Student: The target is a HEAT repeat domain-containing protein from Pseudomonadota, possibly a single domain of it.

Target sequence: MTGQGTRPEDVLPDDQDFTTIQGVRVRKGTIFAALKNIELLQSGDPELRAAALKTLRDLAPALVVLDLHRHFQCRDPEVEQLIADAAEKLEG

Starting minibinder: SNAGAPWTERSALLFLWGPADPETPDEEIARLLYRFFSPEVLEQLLRVLERILRRVERRGSPRARRLARDIRRFIRIIRRVLREMN

The predicted pose of the binder on its target:
């Protein structure tokens, strides 16, 4: 059921921390968690970088369904590849 | 990539939902916006959010009032970031 005639306040659940978009569960804070992990990846610390990549791999499907990759200015080739891989699988 | 794709009202609301977490301070949101978005992208987002706000403010329901409050907070943050980018 698409949001035909849907009011702005009805787009997101008011009483839940998650919603499902295109079969992918997304949570409040997903976008900014991803941005924070991109910062960690860029910090140069190998342990922080490995943890950030693991987290970003897990978040990538959510970032695709939220369209974040379409508005992103600063890019990292590894992050772009993670997002591209997730988009291909979801659109497949 | 599709960098610079226009914000829709839906994508703006989905993006707004990210900072709705009360644990995320305004300064952290501002820092991430400054780091990862261009002024052009933020200006377009601001215009979309202002359009939504004008409609939502006319509604009296508790859900509409809560959304309006969240939109006003985000608009204030975006405006601060845009001032810093100039």

Tutor: Every structure and outcome here is computed, and none rests on a binding measurement.

Student: What does I29L do in the binder's second helix?

Tutor: Predicted affinity stays about the same. Ile29 rests against the target's Phe32, and leucine does too. The two are hydrophobic and equal in size, so this spot seems indifferent to where the side chain branches. The starting sequence remains the working design.

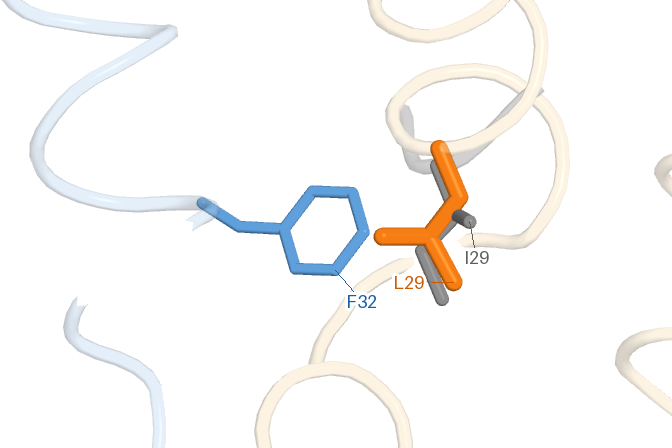
Close-up of I29L beside the target's Phe32, with the old side chain in gray, the new one in orange and target residues in blue. These views use one predicted model apiece and draw its polar contacts as dashes; the text goes by what most predictions agree on, which may be fewer bonds.

Student: And A3E, in the loop at the binder's N-terminus?

Tutor: It makes no real difference to predicted affinity. Ala3 only grazes the target's Arg70 and Phe72. A glutamate could in principle pair with that arginine, but Glu3 finds no lasting partner, perhaps because the chain end is mobile. We keep alanine.

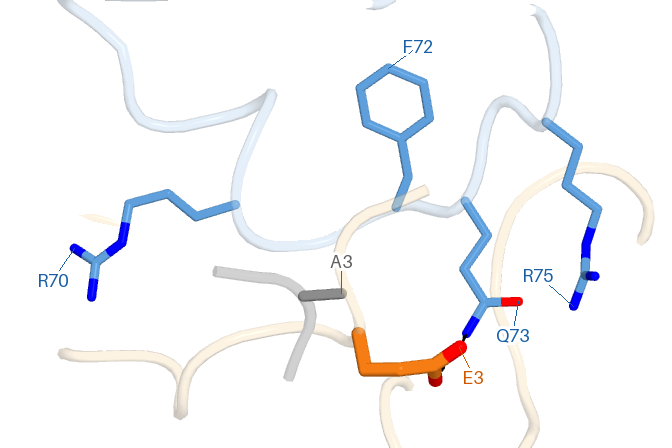
A3E with the target's Arg70, Phe72, Gln73 and Arg75.

Student: What about G4P, next door?

Tutor: Again, predicted affinity holds level. The backbone of Gly4 hydrogen-bonds to that of the target's Arg70. Proline gives up this bond and leans on the target's His71, while the binder's Arg59 loses its packing against the target's Arg7. Gains and losses may cancel, and glycine stays.

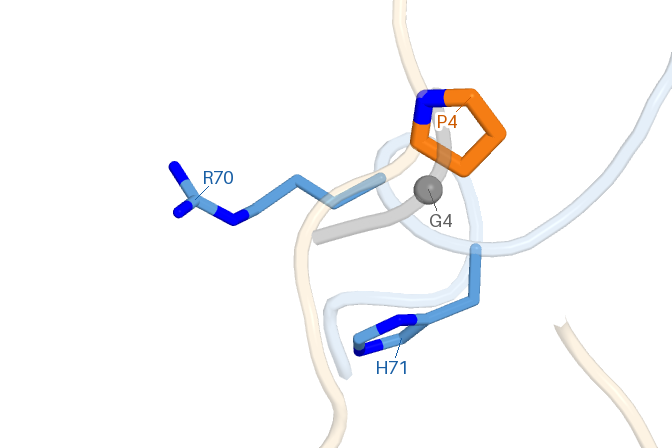
G4P near the target's Arg70 and His71.

Student: How does A20P fare, in the loop after the first helix?

Tutor: Predicted affinity increases. Ala20 has no stable contact, whereas Pro20 sits against the target's Gly29. The binder's Trp17 and Pro19 also gain backbone hydrogen bonds to Gly29, and its Gly18 gains one to the target's Phe32, although Trp17 slips off the target's Val26. Proline restricts the backbone, so it probably holds this stretch in a shape that matches the target's main chain. The working design now carries A20P.

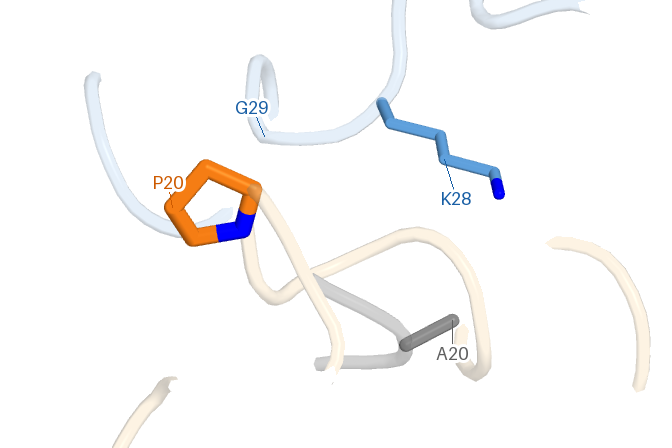
A20P by the target's Lys28 and Gly29, with the old binder laid onto the new pose.

Student: What happens with F36R, at the end of the second helix?

Tutor: That decreases predicted affinity. Phe36 lies against the target's Leu35, Ile38, Glu39 and Phe72. Of these, arginine keeps only Leu35, and it adds a hydrogen bond to the target's Gln42. The binder's Gly4 and Ser11 also lose hydrogen bonds to the target's Arg70 and His71. A charged group is likely a poor fit for this largely hydrophobic patch, so Phe36 is retained.

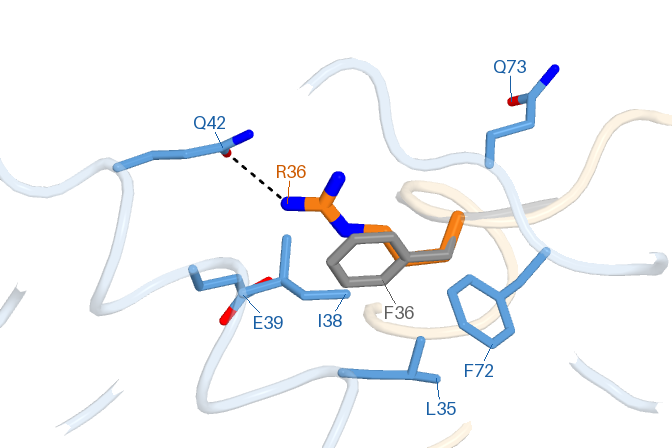
F36R among the target's Leu35, Ile38, Glu39, Gln42 and Phe72.

Student: Does R66N, in the fourth helix, change anything?

Tutor: Very little, as far as predicted affinity goes. Arg66 forms a salt bridge with the target's Asp14, and the shorter, neutral asparagine has no regular contact. The binder's Ser11 and Arg63 also shed hydrogen bonds, to the target's His71 and the backbone of its Leu12. Salt bridges exposed to water often contribute little, which may be the case here. The mutation is not carried forward.

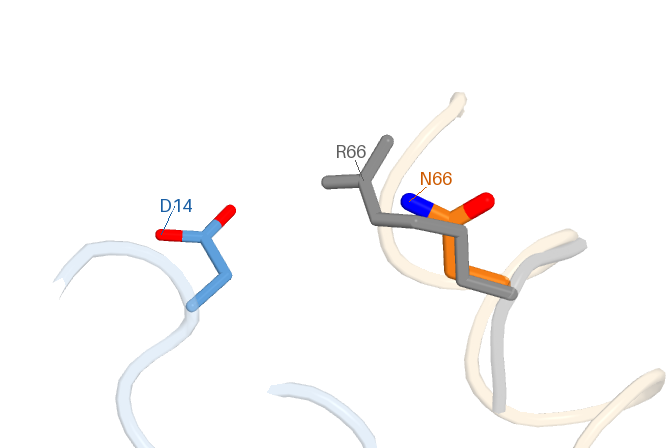
R66N and the target's Asp14.

Student: Suppose we return to position 20 with P20Q?

Tutor: Predicted affinity decreases. Glutamine loses proline's contact with the target's Gly29 and settles on nothing else. The backbone bonds from the binder's Gly18 to the target's Phe32 and from its Pro19 to Gly29 disappear too. Both alanine and glutamine now trail proline, which supports the idea that its ring organizes the neighboring backbone. Pro20 stays.

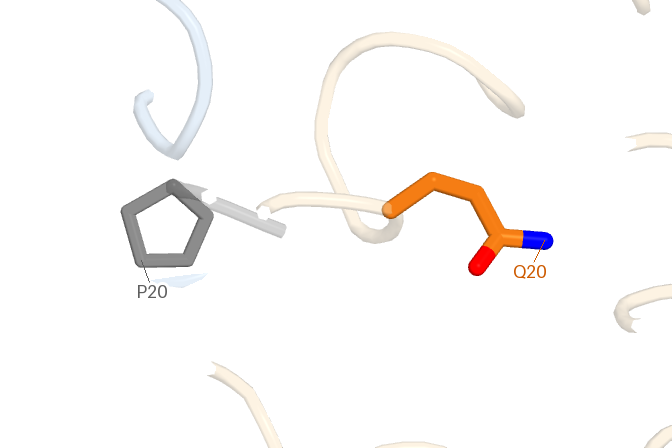
P20Q with the old binder laid onto the new pose and no target residue close enough to draw.

Student: And F36L?

Tutor: This leaves predicted affinity roughly where it was. Like arginine, leucine touches the target's Leu35 and keeps the backbone bond to Gln73 while losing Ile38, Glu39 and Phe72. The binder's Phe37 now reaches Leu35 as well. Since leucine and arginine give up the same packing with different results, hydrophobic character seems to matter more here than the ring's reach. The working design keeps Phe36.

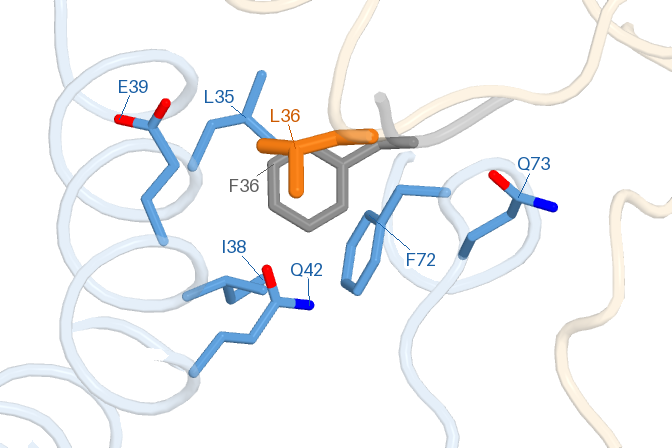
F36L among the target's Leu35, Ile38, Glu39, Phe72 and Gln73.

Student: What does S38A do, in the loop just beyond?

Tutor: There is no appreciable shift in predicted affinity. Serine and alanine both just brush the target's Gln73, so the hydroxyl appears to add little to the interface. Ser38 is left in place.

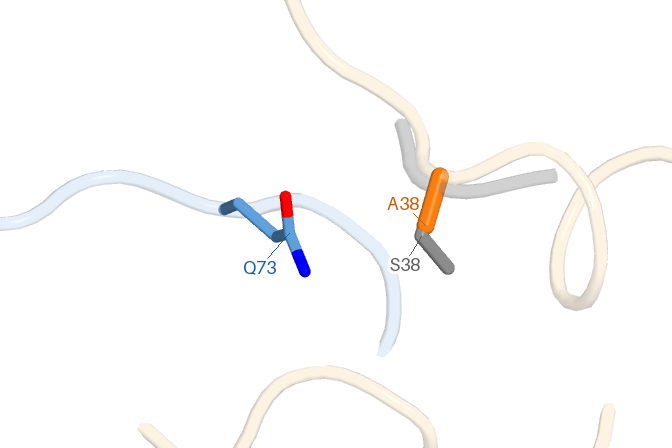
S38A next to the target's Gln73.

Student: How about I29N?

Tutor: Predicted affinity decreases sharply. Asn29 still touches the target's Phe32, and the binder's Leu33 and Phe74 gain contact with that ring, while its Pro19 loses the backbone bond to the target's Gly29. Those changes alone hardly account for so large a drop. Leucine was tolerated here, so a plausible cause is the cost of burying a polar amide in hydrophobic surroundings, which might also unsettle the binder's fold. We keep Ile29.

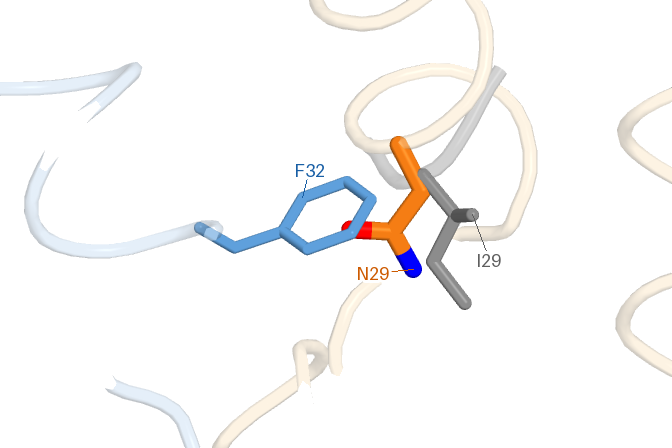
I29N against the target's Phe32.

Student: What comes of F37H, just after the second helix?

Tutor: Predicted affinity is essentially unchanged. Phe37 contacts the target's Leu68, His71 and Phe72, and histidine holds on to His71 and Phe72. The hydrogen bonds from the binder's Gly4 to the target's Arg70 and from its Ser11 to His71 are lost with no evident penalty. A smaller, more polar ring apparently suffices, but it offers no advantage, so Phe37 remains.

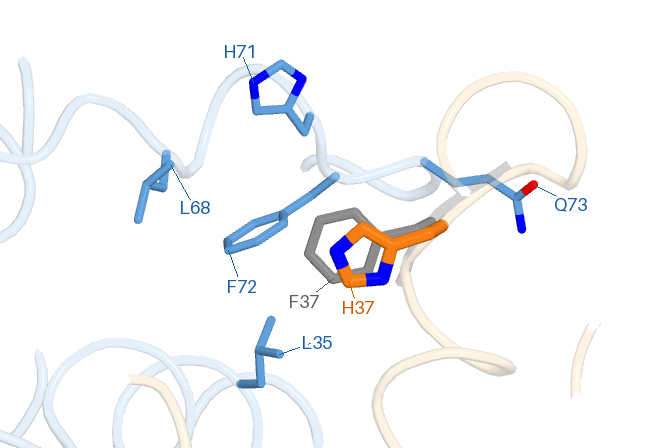
F37H with the target's Leu35, Leu68, His71 and Phe72.

Student: And A64V, in the fourth helix?

Tutor: The predicted affinity is much as before. Ala64 scarcely reaches the target's Glu9, whereas the bulkier valine presses against it, and the binder's Leu14 picks up the target's Val11. Extra hydrophobic surface beside a charged residue may simply be worth little. The working design still has only A20P.

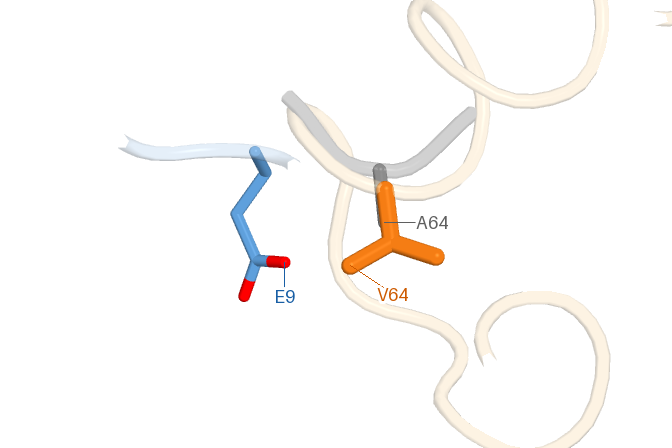
A64V beside the target's Glu9.

Student: What about P19F, at the end of the first helix?

Tutor: Here predicted affinity increases. Pro19 touches the target's Phe32 and makes a backbone bond to its Gly29. Phenylalanine spreads across the target's Ile31, Phe32 and Leu35, and its backbone bonds to Phe32 instead. Nearby, the binder's Trp17 regains the target's Val26 and hydrogen-bonds to the backbone of its Pro13, and the binder's Ser11 settles against the target's His71.

Student: Is anything given up?

Tutor: The binder's Trp17 and Gly18 lose the backbone bonds that arrived with A20P, and its Leu14 leaves the target's Ile21. Covering more of the hydrophobic helix face probably outweighs that. The working design becomes P19F/A20P.

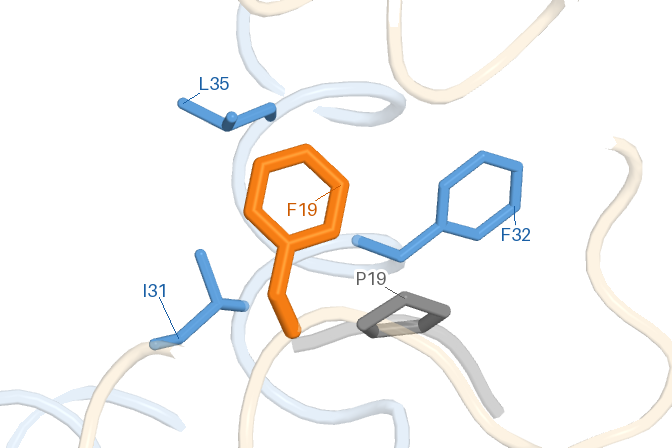
P19F against the target's Ile31, Phe32 and Leu35.

Student: How does L14S turn out, earlier in that helix?

Tutor: It brings a large decrease in predicted affinity. Leu14 spans the target's Leu12 and Leu66, but serine reaches only Leu66. The binder's Phe19 also loses its backbone bond to the target's Phe32, and its Ser11 comes away from the target's His71. A small polar side chain likely leaves a gap between hydrophobic surfaces. Leu14 is kept.

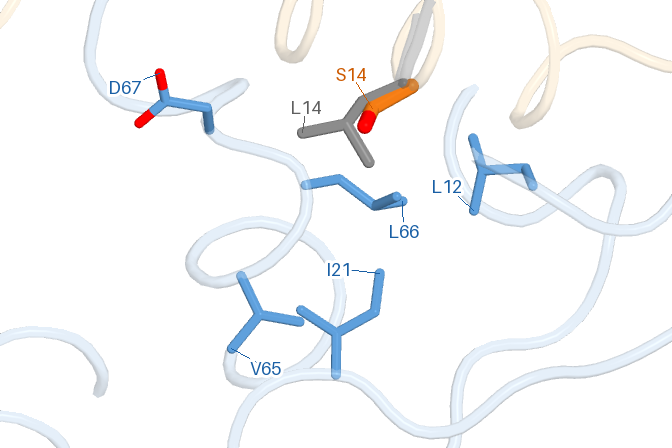
L14S with the target's Leu12, Ile21, Val65 and Leu66.

Student: What is the result of F19M?

Tutor: A decrease in predicted affinity. Methionine touches the same target residues as phenylalanine, Ile31, Phe32 and Leu35, but lacks the backbone bond to Phe32, and the binder's Leu32 loses contact with the target's Glu39. A broad, rigid ring may fill this surface better than a flexible chain, even when the partners are the same. Phe19 stays.

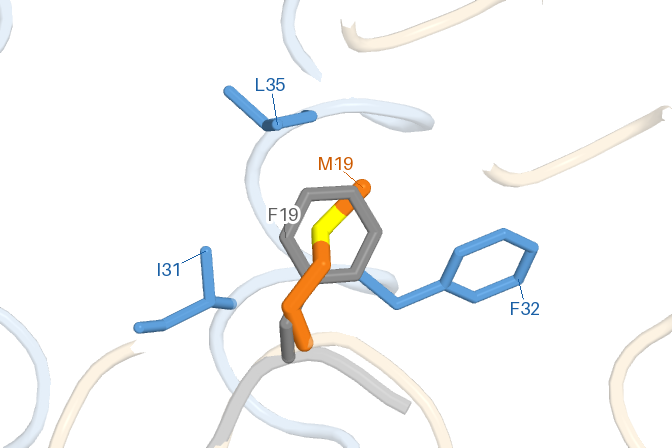
F19M against the target's Ile31, Phe32 and Leu35.

Student: And R10K, in the first helix?

Tutor: Predicted affinity hardly moves. Arg10 only skims the target's Val11 and Ile21, and lysine has no persistent contact. The swap preserves the positive charge at what looks like a peripheral position, and we stay with arginine.

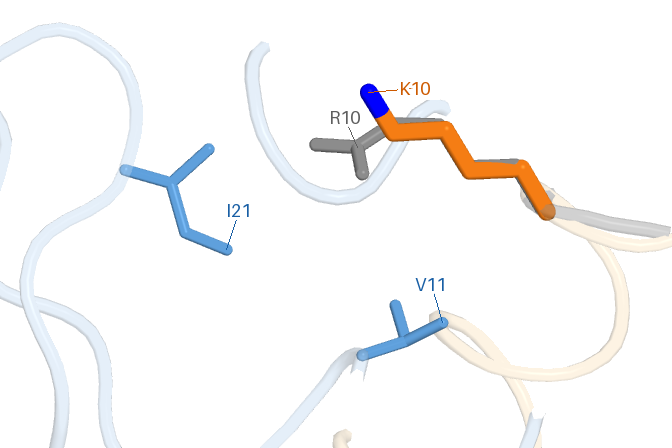
R10K near the target's Val11 and Ile21.

Student: What does L14I do?

Tutor: It decreases predicted affinity, though less severely than serine did. Isoleucine also keeps the target's Leu66 and loses Leu12, and the binder's Ser11 no longer rests against the target's Asp67 and His71. Isoleucine is hydrophobic like leucine but branches closer to the backbone, so shape seems to matter here along with hydrophobicity. Leu14 is retained.

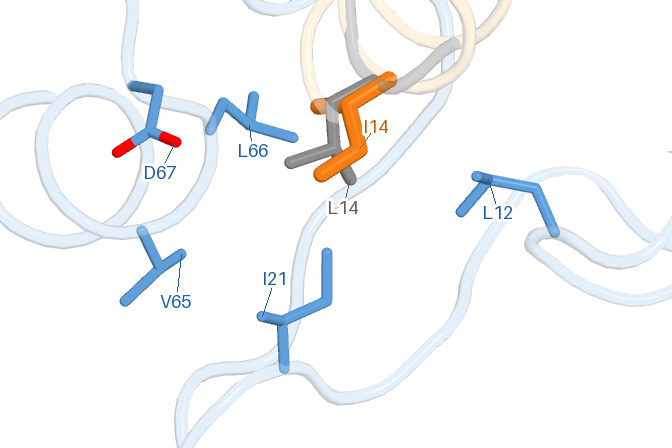
L14I with the target's Leu12, Ile21, Leu66 and Asp67.

Student: Which design is best overall?

Tutor: P19F/A20P. Its predicted affinity is far higher than the starting design's, and its interface is modelled with confidence.

Final sequence: SNAGAPWTERSALLFLWGFPDPETPDEEIARLLYRFFSPEVLEQLLRVLERILRRVERRGSPRARRLARDIRRFIRIIRRVLREMN

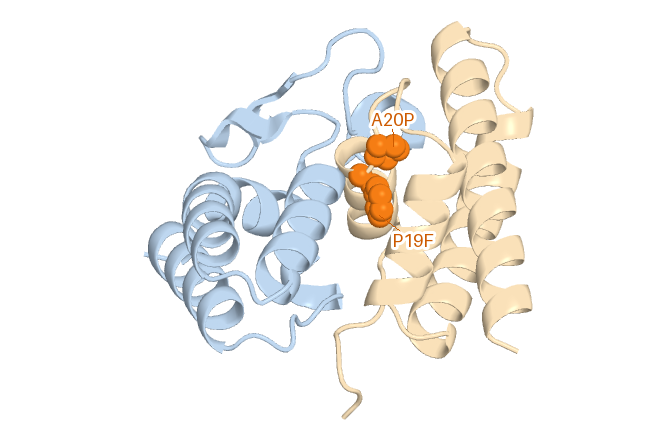
The whole final complex, with the target in pale blue, the binder in pale orange and the side chains that differ from the start as orange spheres.

Student: So what does this target want from a binder?

Tutor: The predictions favor well-fitted hydrophobic side chains around the target's Ile31, Phe32 and Leu35, and across its Leu12 and Leu66. On the binder, that means phenylalanine at 19, leucine at 14, isoleucine or leucine at 29, and phenylalanine or leucine at 36. They also favor proline at 20, probably for backbone shape, since it has no stable contact of its own in the final model.

The binder's Trp17 lies against a broad target surface including Leu12, Pro13, Phe18 and Val26. Its Phe15 and Leu32 add hydrophobic packing, and its Glu28, Arg31 and Arg35 form salt bridges with the target's Lys36 and Glu39. None of these was mutated, so their importance is inferred from contacts alone.

The substitutions tried at binder positions 3, 4, 10, 37, 38, 64 and 66 make little difference. What the predictions most disfavor is a polar side chain at 14 or 29. They also argue against arginine at 36, giving up proline at 20, and hydrophobic replacements of a different shape, such as isoleucine at 14 or methionine at 19.